The target is the proenzyme of a bacterial S-adenosylmethionine decarboxylase, an enzyme of polyamine synthesis. The site is a mostly helical surface with adjoining loops, and the binder is a 116-residue nanobody.

Target sequence: MGKALGRHILLELSGCPYALLNDVEYVRKSLLEAAERAQVTIISDSFNMFNPHGVSGMVIIAESHISIHTWPEYGYAAIDVFTCGDSALPERAVEYLVEAFQPEEYTTYVVKRGILREEIPQAACEIDTRRVSCAG

Starting nanobody: QVQLQESGGGLVQPGGSLRLSCAASGDNLDLRVAGWYRQSPGKQRELVATILESGLAHHVYSVKGRFTISRENAKNAWYLQMNSLKPEDTGVYYCHAMELFGPRSWGQGTQVTVSS

The predicted pose of the binder on its target:
């Protein structure tokens, strides 16, 4: 087992309803709840609504951060869930955000960060793509 | 698996109110997402409102302030209170639900007609 300082989950959401991605308060509340579900400690947050559409925001946590940028016009959102420590459960944040934004399809990339052992790993990325809707 | 049944649709005058209800049935229900979509004549089905198990709700702009979604997790039921109805709200309303990473479930639809 390689020891790493943190886990960085990159979450790609596709096919999300426009209205959910284009509501800055809904996006903010979704990330705050996701942080609670990941059992991390929230420090602060900052979110900005763009004209004519789109949201960018970040929740600062003691364990690092959760961030998002949305492209409602494409039904797409890019999300970072970066946590450290053994008690954090970043996959629960991912689960909640998938529920909140209701994508047709999503992909996760899991990257281990801060590998400081003598052994140098070759790669620390996992890719998982899932369809949330089975529409024909 | 999950079966959804709507009720509460009907004919109403502009400015009137209706309350739609959805009841879910099935074994071991864990409905993370609940919501309402509608399909107006000649248009595609569109989101109206959604509410998560956590209680976080969203209403699309065209109904914000007039419609309110709510849910009773213990009863696996959710509701859409529709006030100040307009002719453009006319359509078939479908209740909608999802379990975590599960397929979308839909009701059969209930007609709402706003006409004088």
């Amino acid at each position: 087992m390689g020891k790493a300082l943190g886990r960085h989950i990159l979450l790609e959401l596709s096919g999300c309803p426009y209205a959910l991605l284009n509501d800055v308060e809904y996006v903010r509340k979704s990330l705050l709840e996701a942080a609670e579900r990941a059992q991390v400690t929230i420090i602060s947050d900052s979110f900005n609504m763009f004209n004519p559409h789109g949201v960018s925001g970040m929740v600062i946590i003691a364990e690092s951060h959760i961030s998002i940028h949305t492209w409602p016009e494409y039904g797409y959102a890019a999300i970072d869930v970066f946590t450290c420590g053994d008690s954090a459960l970043p996959e629960r944040a991912v689960e909640y955000l998938v529920e909140a934004f209701q994508p047709e399809e999503y992909t996760t990339y899991v990257v281990k960060r801060g590998i400081l052992r003598e052994e140098i790993p070759q790669a620390a990325c996992e890719i998982d793509t899932r369809r949330v809707s089975c529409a024909g | 698996q999950v079966q959804l049944q709507e009720s509460g649709g009907g004919l109403v005058q502009p400015g009137g109110s209706l309350r739609l209800s959805c009841a879910a049935s099935g074994d071991n229900l864990d409905l993370r997402v609940a919501g309402w979509y509608r399909q107006s004549p000649g248009k595609q089905r569109e989101l109206v409102a959604t509410i998560l198990e956590s209680g976080l709700a969203h209403h699309v702009y065209s109904v914000k302030g007039r419609f309110t979604i709510s849910r009773e997790n213990a009863k696996n039921a959710w509701y859409l209170q529709m006030n100040s109805l307009k002719p453009e709200d006319t359509g078939v309303y479908y209740c909608h639900a999802m379990e975590l990473f599960g397929p979308r479930s839909w009701g059969q639809g209930t007609q709402v007609t706003v006409s004088s």

Numbering runs sequentially along each chain rather than following an antibody scheme. On the target, Ala19, Leu20, Tyr26, Tyr96 and Ala100 offer nonpolar surface among the polar Asp23, Lys29, Glu33, Arg37, Glu95, Glu99 and Gln102.

All structures and binding effects here are computed, and none has been tested experimentally. Each mutant is built on the current lead, initially the starting nanobody, and replaces it only if predicted to bind better. Substitutions are always in the binder.

## Mutant 1

Glutamine goes in place of Arg32, asparagine in place of Leu56 and glycine in place of Pro103. Arg32, in CDR1, forms a salt bridge with target Glu99. Leu56, in CDR2, rests against target Tyr26, Lys29 and Ser30, while Pro103, in CDR3, has no lasting contact.

Predicted binding drops sharply, and no reliable pose emerges. Lost charge pairing, lost nonpolar contact and a looser loop could each contribute.

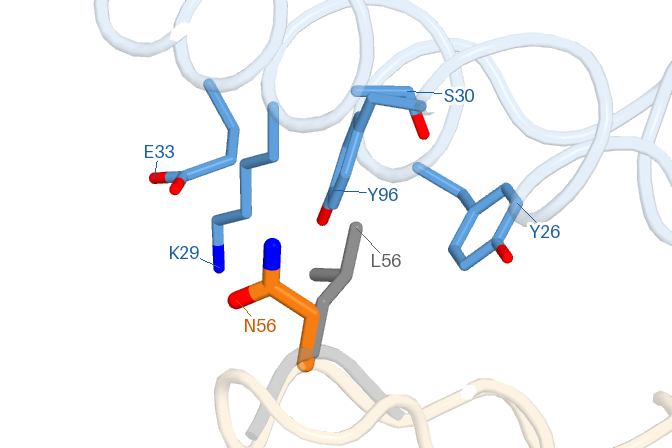
Asparagine in place of Leu56, overlaid on the earlier pose near target Tyr26 and Lys29, with the old side chain gray, the new one orange and target residues blue. Each close-up shows one of several predicted models, with close polar atoms joined by dashes; the discussion ignores those that don't recur across predictions.

## Mutant 2

Here glycine stands in place of Arg32, isoleucine in place of Leu52 and tryptophan in place of Phe101. Arg32 pairs with target Glu99, CDR2's Leu52 lies against target Tyr96 and Ala100, and CDR3's Phe101 meets target Glu95 and Tyr106.

The variant shows greatly reduced predicted binding, with its placement uncertain. The salt bridge is again impossible, but either shape change might also be responsible.

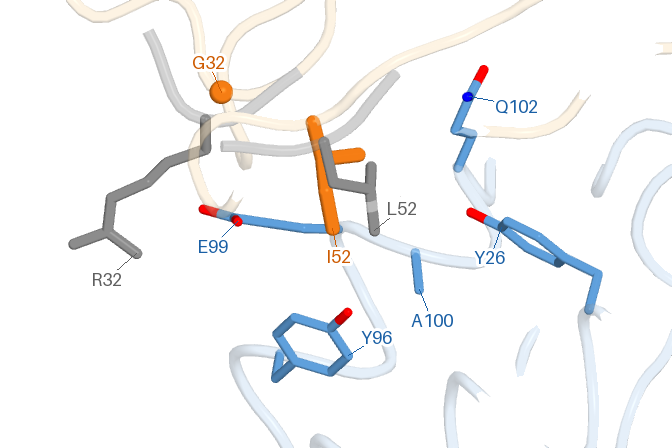
Isoleucine in place of Leu52 and glycine in place of Arg32, near target Tyr96, Glu99 and Ala100.

## Mutant 3

The only substitution is phenylalanine in place of Leu52, which contacts target Tyr96 and Ala100.

In the model this severely impairs binding, leaving no dependable pose. Both side chains are hydrophobic, so the ring is probably too large or too rigid for this spot.

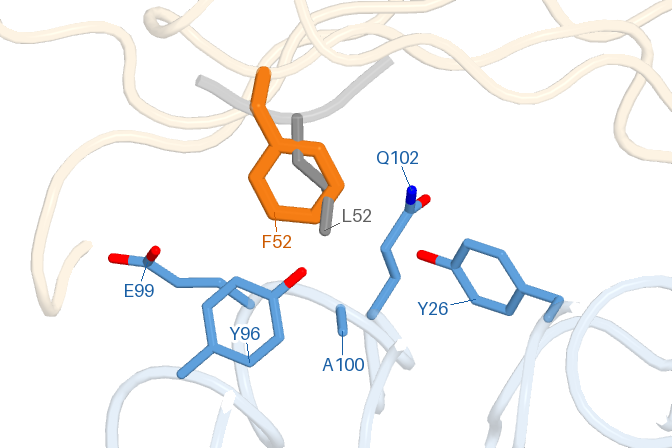
Phenylalanine in place of Leu52, near target Tyr96 and Ala100.

## Mutant 4

This mutant has isoleucine in place of Leu56, arginine in place of Gly102 and lysine in place of Arg104. Leu56 touches target Tyr26, Lys29 and Ser30. In CDR3, Gly102 grazes target Val132, and Arg104 hydrogen-bonds to the backbone of target Gln102.

With these changes, the binder is expected to bind far less tightly, and it cannot be placed with confidence. Arginine may crowd the loop, though the two conservative substitutions cannot be cleared.

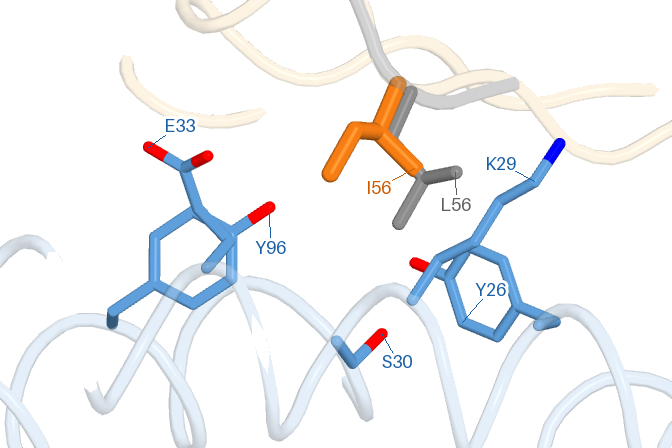
Isoleucine in place of Leu56, near target Tyr26, Lys29 and Ser30.

## Mutant 5

Glutamate goes in place of both Thr50 and Arg104, with phenylalanine in place of Leu52. Thr50, in CDR2, and Arg104 both hydrogen-bond to target Gln102, and Leu52 contacts target Tyr96 and Ala100.

For this combination, predicted binding is much lower and the pose unresolved. Phe52 is damaging by itself, so little can be concluded about the glutamates.

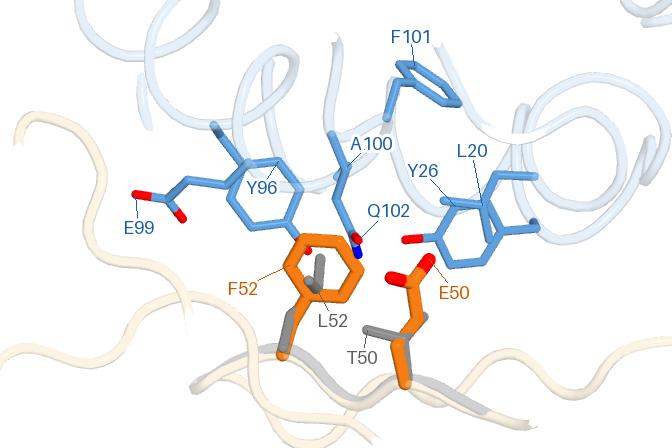
Phenylalanine in place of Leu52 and glutamate in place of Thr50, overlaid on the earlier pose near target Tyr96, Ala100 and Gln102.

## Mutant 6

The substitutions are isoleucine in place of Thr50, phenylalanine in place of His58 and tyrosine in place of Leu100. Thr50 bonds to target Gln102, and CDR3's Leu100 leans on target Glu99. His58, in CDR2, touches target Ala19, Leu20, Asp23 and Tyr26, hydrogen-bonding to Asp23 and the Ala19 backbone.

The predicted effect is stronger binding, and this becomes the current lead. Phe58 keeps the same neighbors without the hydrogen bonds, Ile50 meets target Leu20, and Tyr100 hydrogen-bonds to target Glu95. Nearby contacts shift too, with binder His96 now bonding to target Gln102. Better nonpolar coverage around target Leu20 may explain the gain, but no substitution is isolated.

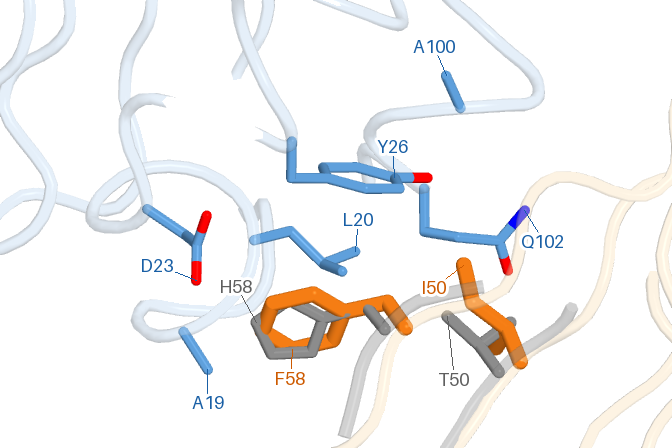
Phenylalanine in place of His58 and isoleucine in place of Thr50, near target Leu20, Tyr26 and Gln102.

## Mutant 7

Tyrosine goes in place of both Ser54 and Phe58, and glutamine in place of Leu56. In this CDR2 stretch, Ser54 hydrogen-bonds to target Tyr96, Leu56 contacts target Tyr26 and Lys29, and Phe58 covers the patch around target Leu20.

Computed binding falls steeply, with no trustworthy pose. Added bulk or polarity may disturb the loop's fit.

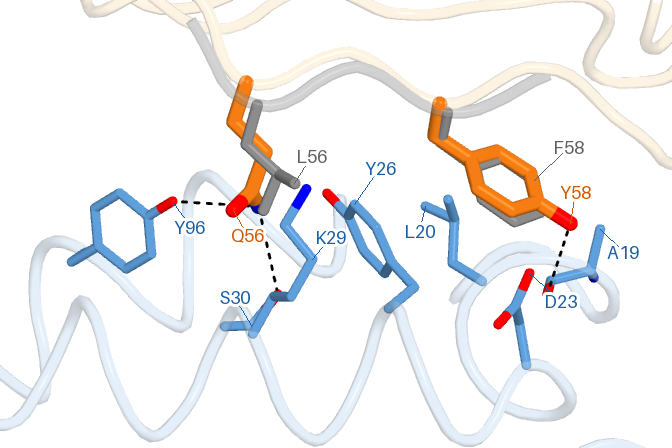
Tyrosine in place of Phe58 and glutamine in place of Leu56, near target Leu20, Tyr26 and Lys29.

## Mutant 8

Aspartate goes in place of Ser54, the hydrogen-bond partner of target Tyr96.

This variant shows improved predicted binding and becomes the current lead. Asp54 keeps that bond, packs against the tyrosine and forms a salt bridge with target Arg37. These additions seem to outweigh the like charge of nearby target Glu33.

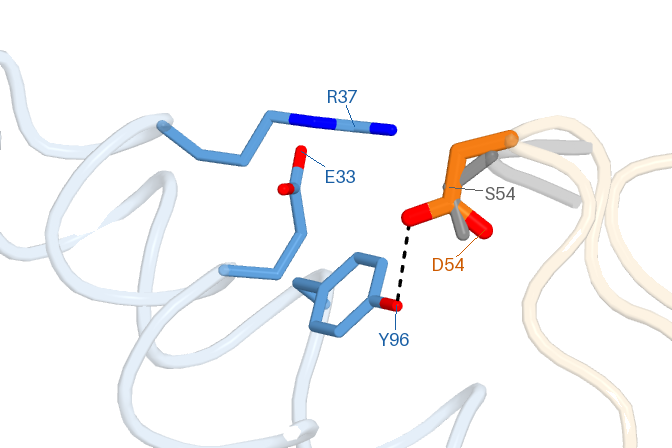
Aspartate in place of Ser54, near target Glu33, Arg37 and Tyr96.

## Mutant 9

This mutant carries isoleucine in place of Leu52, arginine in place of Phe58 and phenylalanine in place of Pro103. Leu52 sits on target Tyr96 and Ala100, Phe58 sits on the target's Leu20 patch, and Pro103 has no steady partner.

As modeled, the set badly impairs binding and yields no clear pose. A charge on the largely nonpolar patch is one plausible cause among three.

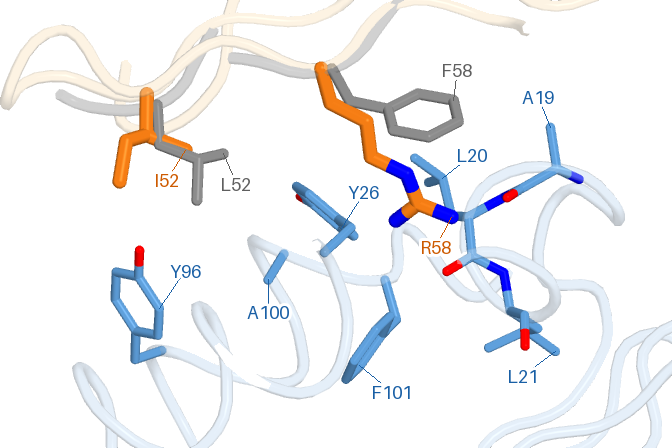
Arginine in place of Phe58 and isoleucine in place of Leu52, overlaid on the earlier pose near target Leu20, Tyr26 and Tyr96.

## Mutant 10

Glutamate goes in place of Phe58, whose ring touches target Ala19, Leu20, Asp23 and Tyr26.

With glutamate, the binder is predicted to bind far less tightly and finds no convincing position. The substitution probably costs ring packing while bringing a negative charge near target Asp23.

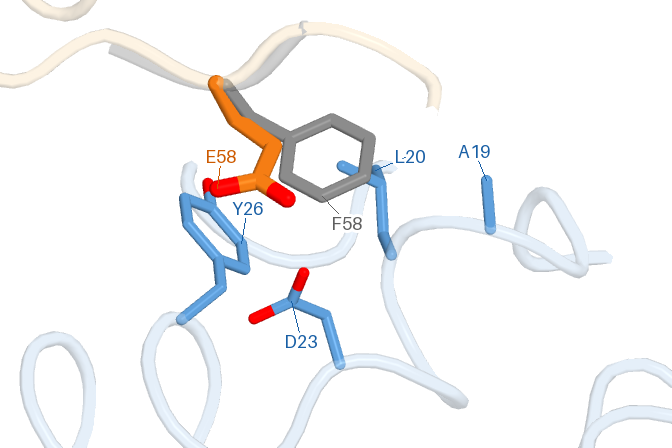
Glutamate in place of Phe58, overlaid on the earlier pose near target Ala19, Leu20, Asp23 and Tyr26.

## Mutant 11

Next is tryptophan in place of Phe58, on the same target patch.

For tryptophan, predicted binding is much lower. Yet Trp58 keeps all the neighbors and hydrogen-bonds to target Asp23, which also gains a salt bridge from binder Lys64. The contacts do not explain the loss, although the larger ring may strain the fit.

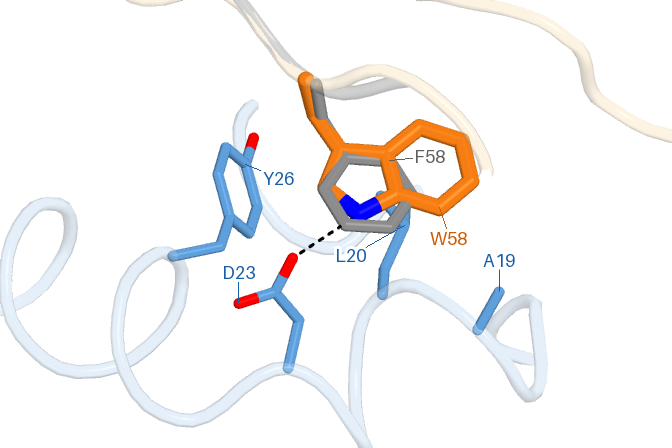
Tryptophan in place of Phe58, near target Ala19, Leu20, Asp23 and Tyr26.

## Mutant 12

Threonine returns in place of Ile50 and leucine in place of Tyr100, alongside arginine in place of CDR3's Met98. Ile50 touches target Leu20, Tyr100 bonds to target Glu95, and Met98 rests on target Glu99.

Binding is expected to strengthen, making this the current lead. Thr50 regains its bond to target Gln102 as binder His96 loses its own, and Leu100 returns to target Glu99. Arg98 hydrogen-bonds to the backbone of target Pro103, and binder Arg32 no longer sits close to the like charge of target Arg37. Any of these may help. Ile50 and Tyr100 are evidently dispensable here, leaving only Phe58 from mutant 6.

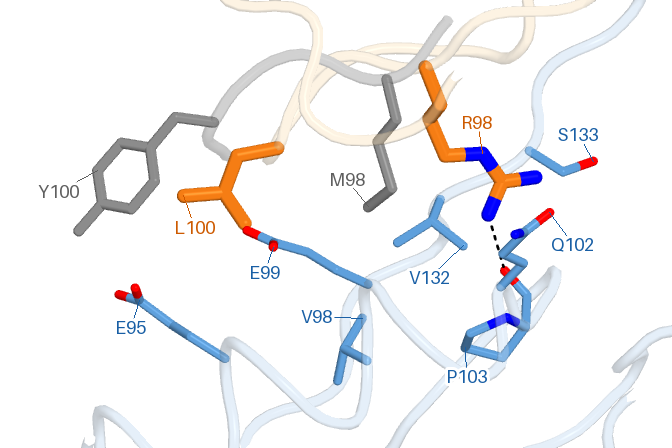
Arginine in place of Met98 and leucine in place of Tyr100, near target Glu95, Glu99 and Pro103.

## Mutant 13

Histidine goes in place of Asp54, which bonds to target Tyr96 and Arg37 and lies near target Glu33.

Predicted binding stays about level, so Asp54 is retained. His54 still hydrogen-bonds to and packs against target Tyr96, and now touches Glu33. Salt bridge and repulsion disappear together and may roughly cancel, suggesting that the shared tyrosine contact matters more than charge.

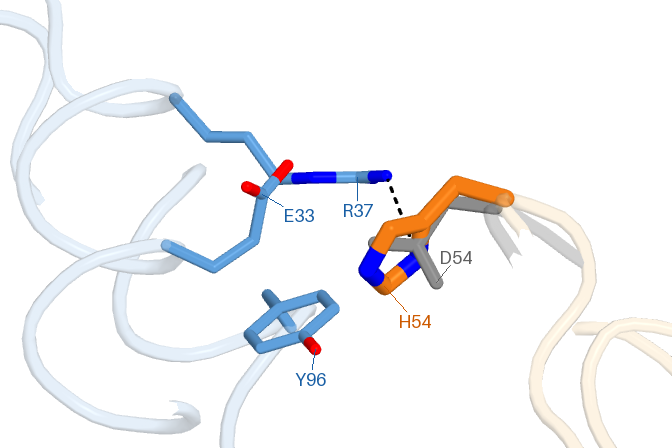
Histidine in place of Asp54, near target Glu33, Arg37 and Tyr96.

## Mutant 14

Asparagine goes in place of Arg32, valine in place of Gly102 and tyrosine in place of Arg104. Arg32 pairs with target Glu99, while the other two only brush the target around Val132.

The variant shows much poorer computed binding and no settled pose. The missing salt bridge is again a suspect, as is a reshaped CDR3.

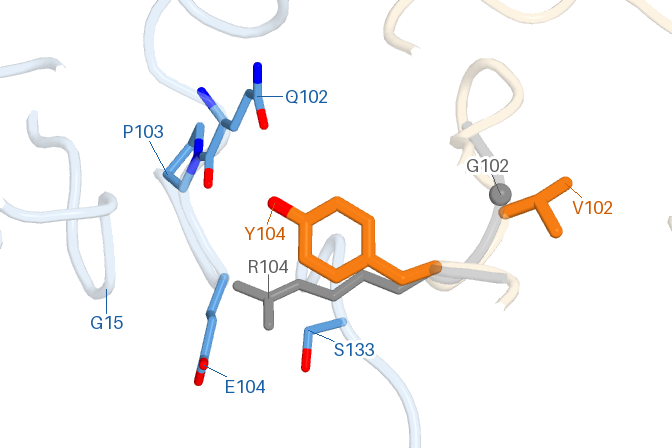
Tyrosine in place of Arg104 and valine in place of Gly102, overlaid on the earlier pose near target Gln102, Glu104 and Ser133.

## Mutant 15

This mutant has tryptophan in place of Phe58, threonine in place of Arg98 and glutamate in place of Leu100. The old residues contact the target's Leu20 patch, Pro103 backbone and Glu99, respectively.

Modeled binding is heavily impaired, and the pose is unreliable. Trp58 is already unfavorable alone in an earlier lead, and Glu100 could additionally repel target Glu99.

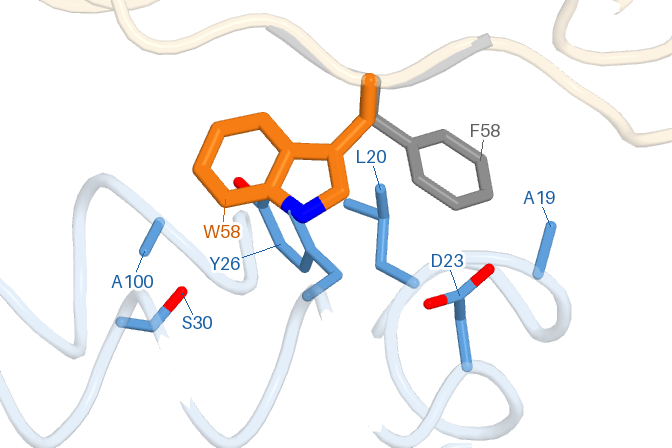
Tryptophan in place of Phe58, overlaid on the earlier pose near target Leu20, Asp23 and Tyr26.

## Mutant 16

The substitutions are glutamate in place of Leu52, tyrosine in place of Asp54 and leucine in place of Phe58. Leu52 contacts target Tyr96 and Ala100, Asp54 bonds to target Tyr96 and Arg37, and Phe58 spans the target's Leu20 patch.

With these, the binder is predicted to bind far less tightly. Glu52 hydrogen-bonds to target Tyr96 but leaves Ala100 and approaches the like-charged Glu99. Tyr54 only packs against target Arg37, and Leu58 misses target Ala19. Each change plausibly costs something.

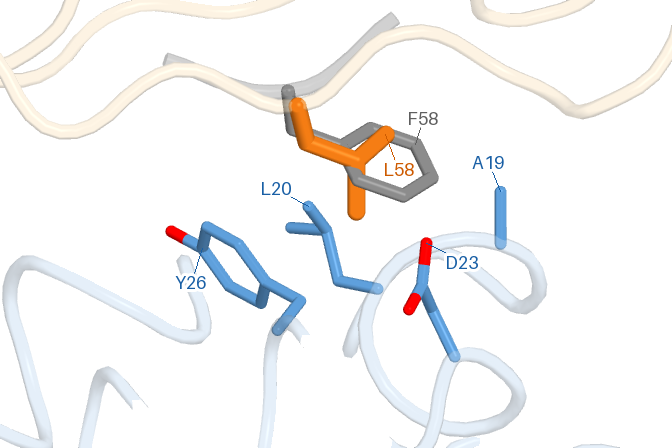
Leucine in place of Phe58, near target Ala19, Leu20, Asp23 and Tyr26.

## Mutant 17

Lysine goes in place of Leu52, leucine in place of Asp54 and serine in place of Gly102. Leu52 and Asp54 both engage target Tyr96, and Gly102 skims target Val132.

For this set, predicted binding is far lower, without a credible pose. Trading the nonpolar and polar roles of positions 52 and 54 may spoil both tyrosine contacts.

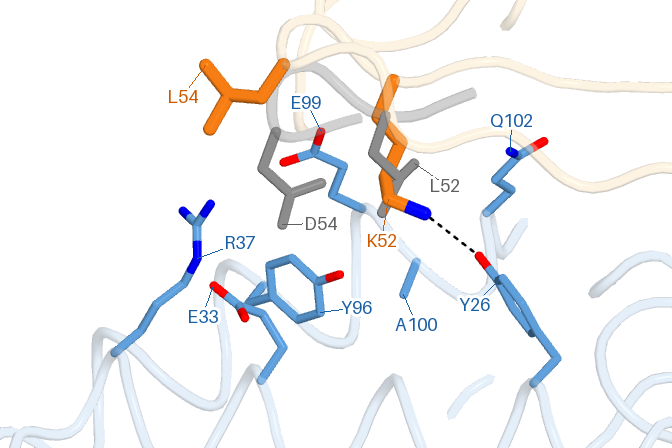
Lysine in place of Leu52 and leucine in place of Asp54, near target Arg37, Tyr96 and Ala100.

## The final design

The best design is mutant 12: QVQLQESGGGLVQPGGSLRLSCAASGDNLDLRVAGWYRQSPGKQRELVATILEDGLAFHVYSVKGRFTISRENAKNAWYLQMNSLKPEDTGVYYCHARELFGPRSWGQGTQVTVSS

It has aspartate in place of Ser54, phenylalanine in place of His58 and arginine in place of Met98. Its modeled interface is confident, and it is predicted to bind far better than the starting nanobody.

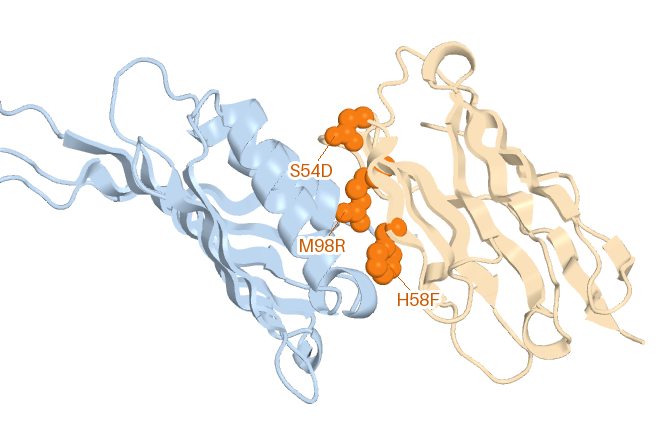
The final complex, with the target pale blue, the binder pale orange and side chains that differ from the start as orange spheres.

## What this target wants

The predictions favor closely fitted nonpolar side chains in CDR2: leucine at 52 against target Tyr96 and Ala100, and phenylalanine at 58 over target Ala19, Leu20, Asp23 and Tyr26. Position 54 suits a polar residue that both bonds to and packs against target Tyr96, with aspartate and histidine about equal.

Support is less direct for the rest, which change only in combination. The best model has Leu56 on target Tyr26 and Lys29, Thr50 bonded to target Gln102, Arg98 bonded to the target's Pro103 backbone, and Arg32 and Leu100 on target Glu99.

The clearest things to avoid are phenylalanine at 52 and glutamate or tryptophan at 58. Every mutant altering binder Arg32, Leu56, Gly102 or Pro103 is also predicted to bind far worse, although none isolates those positions.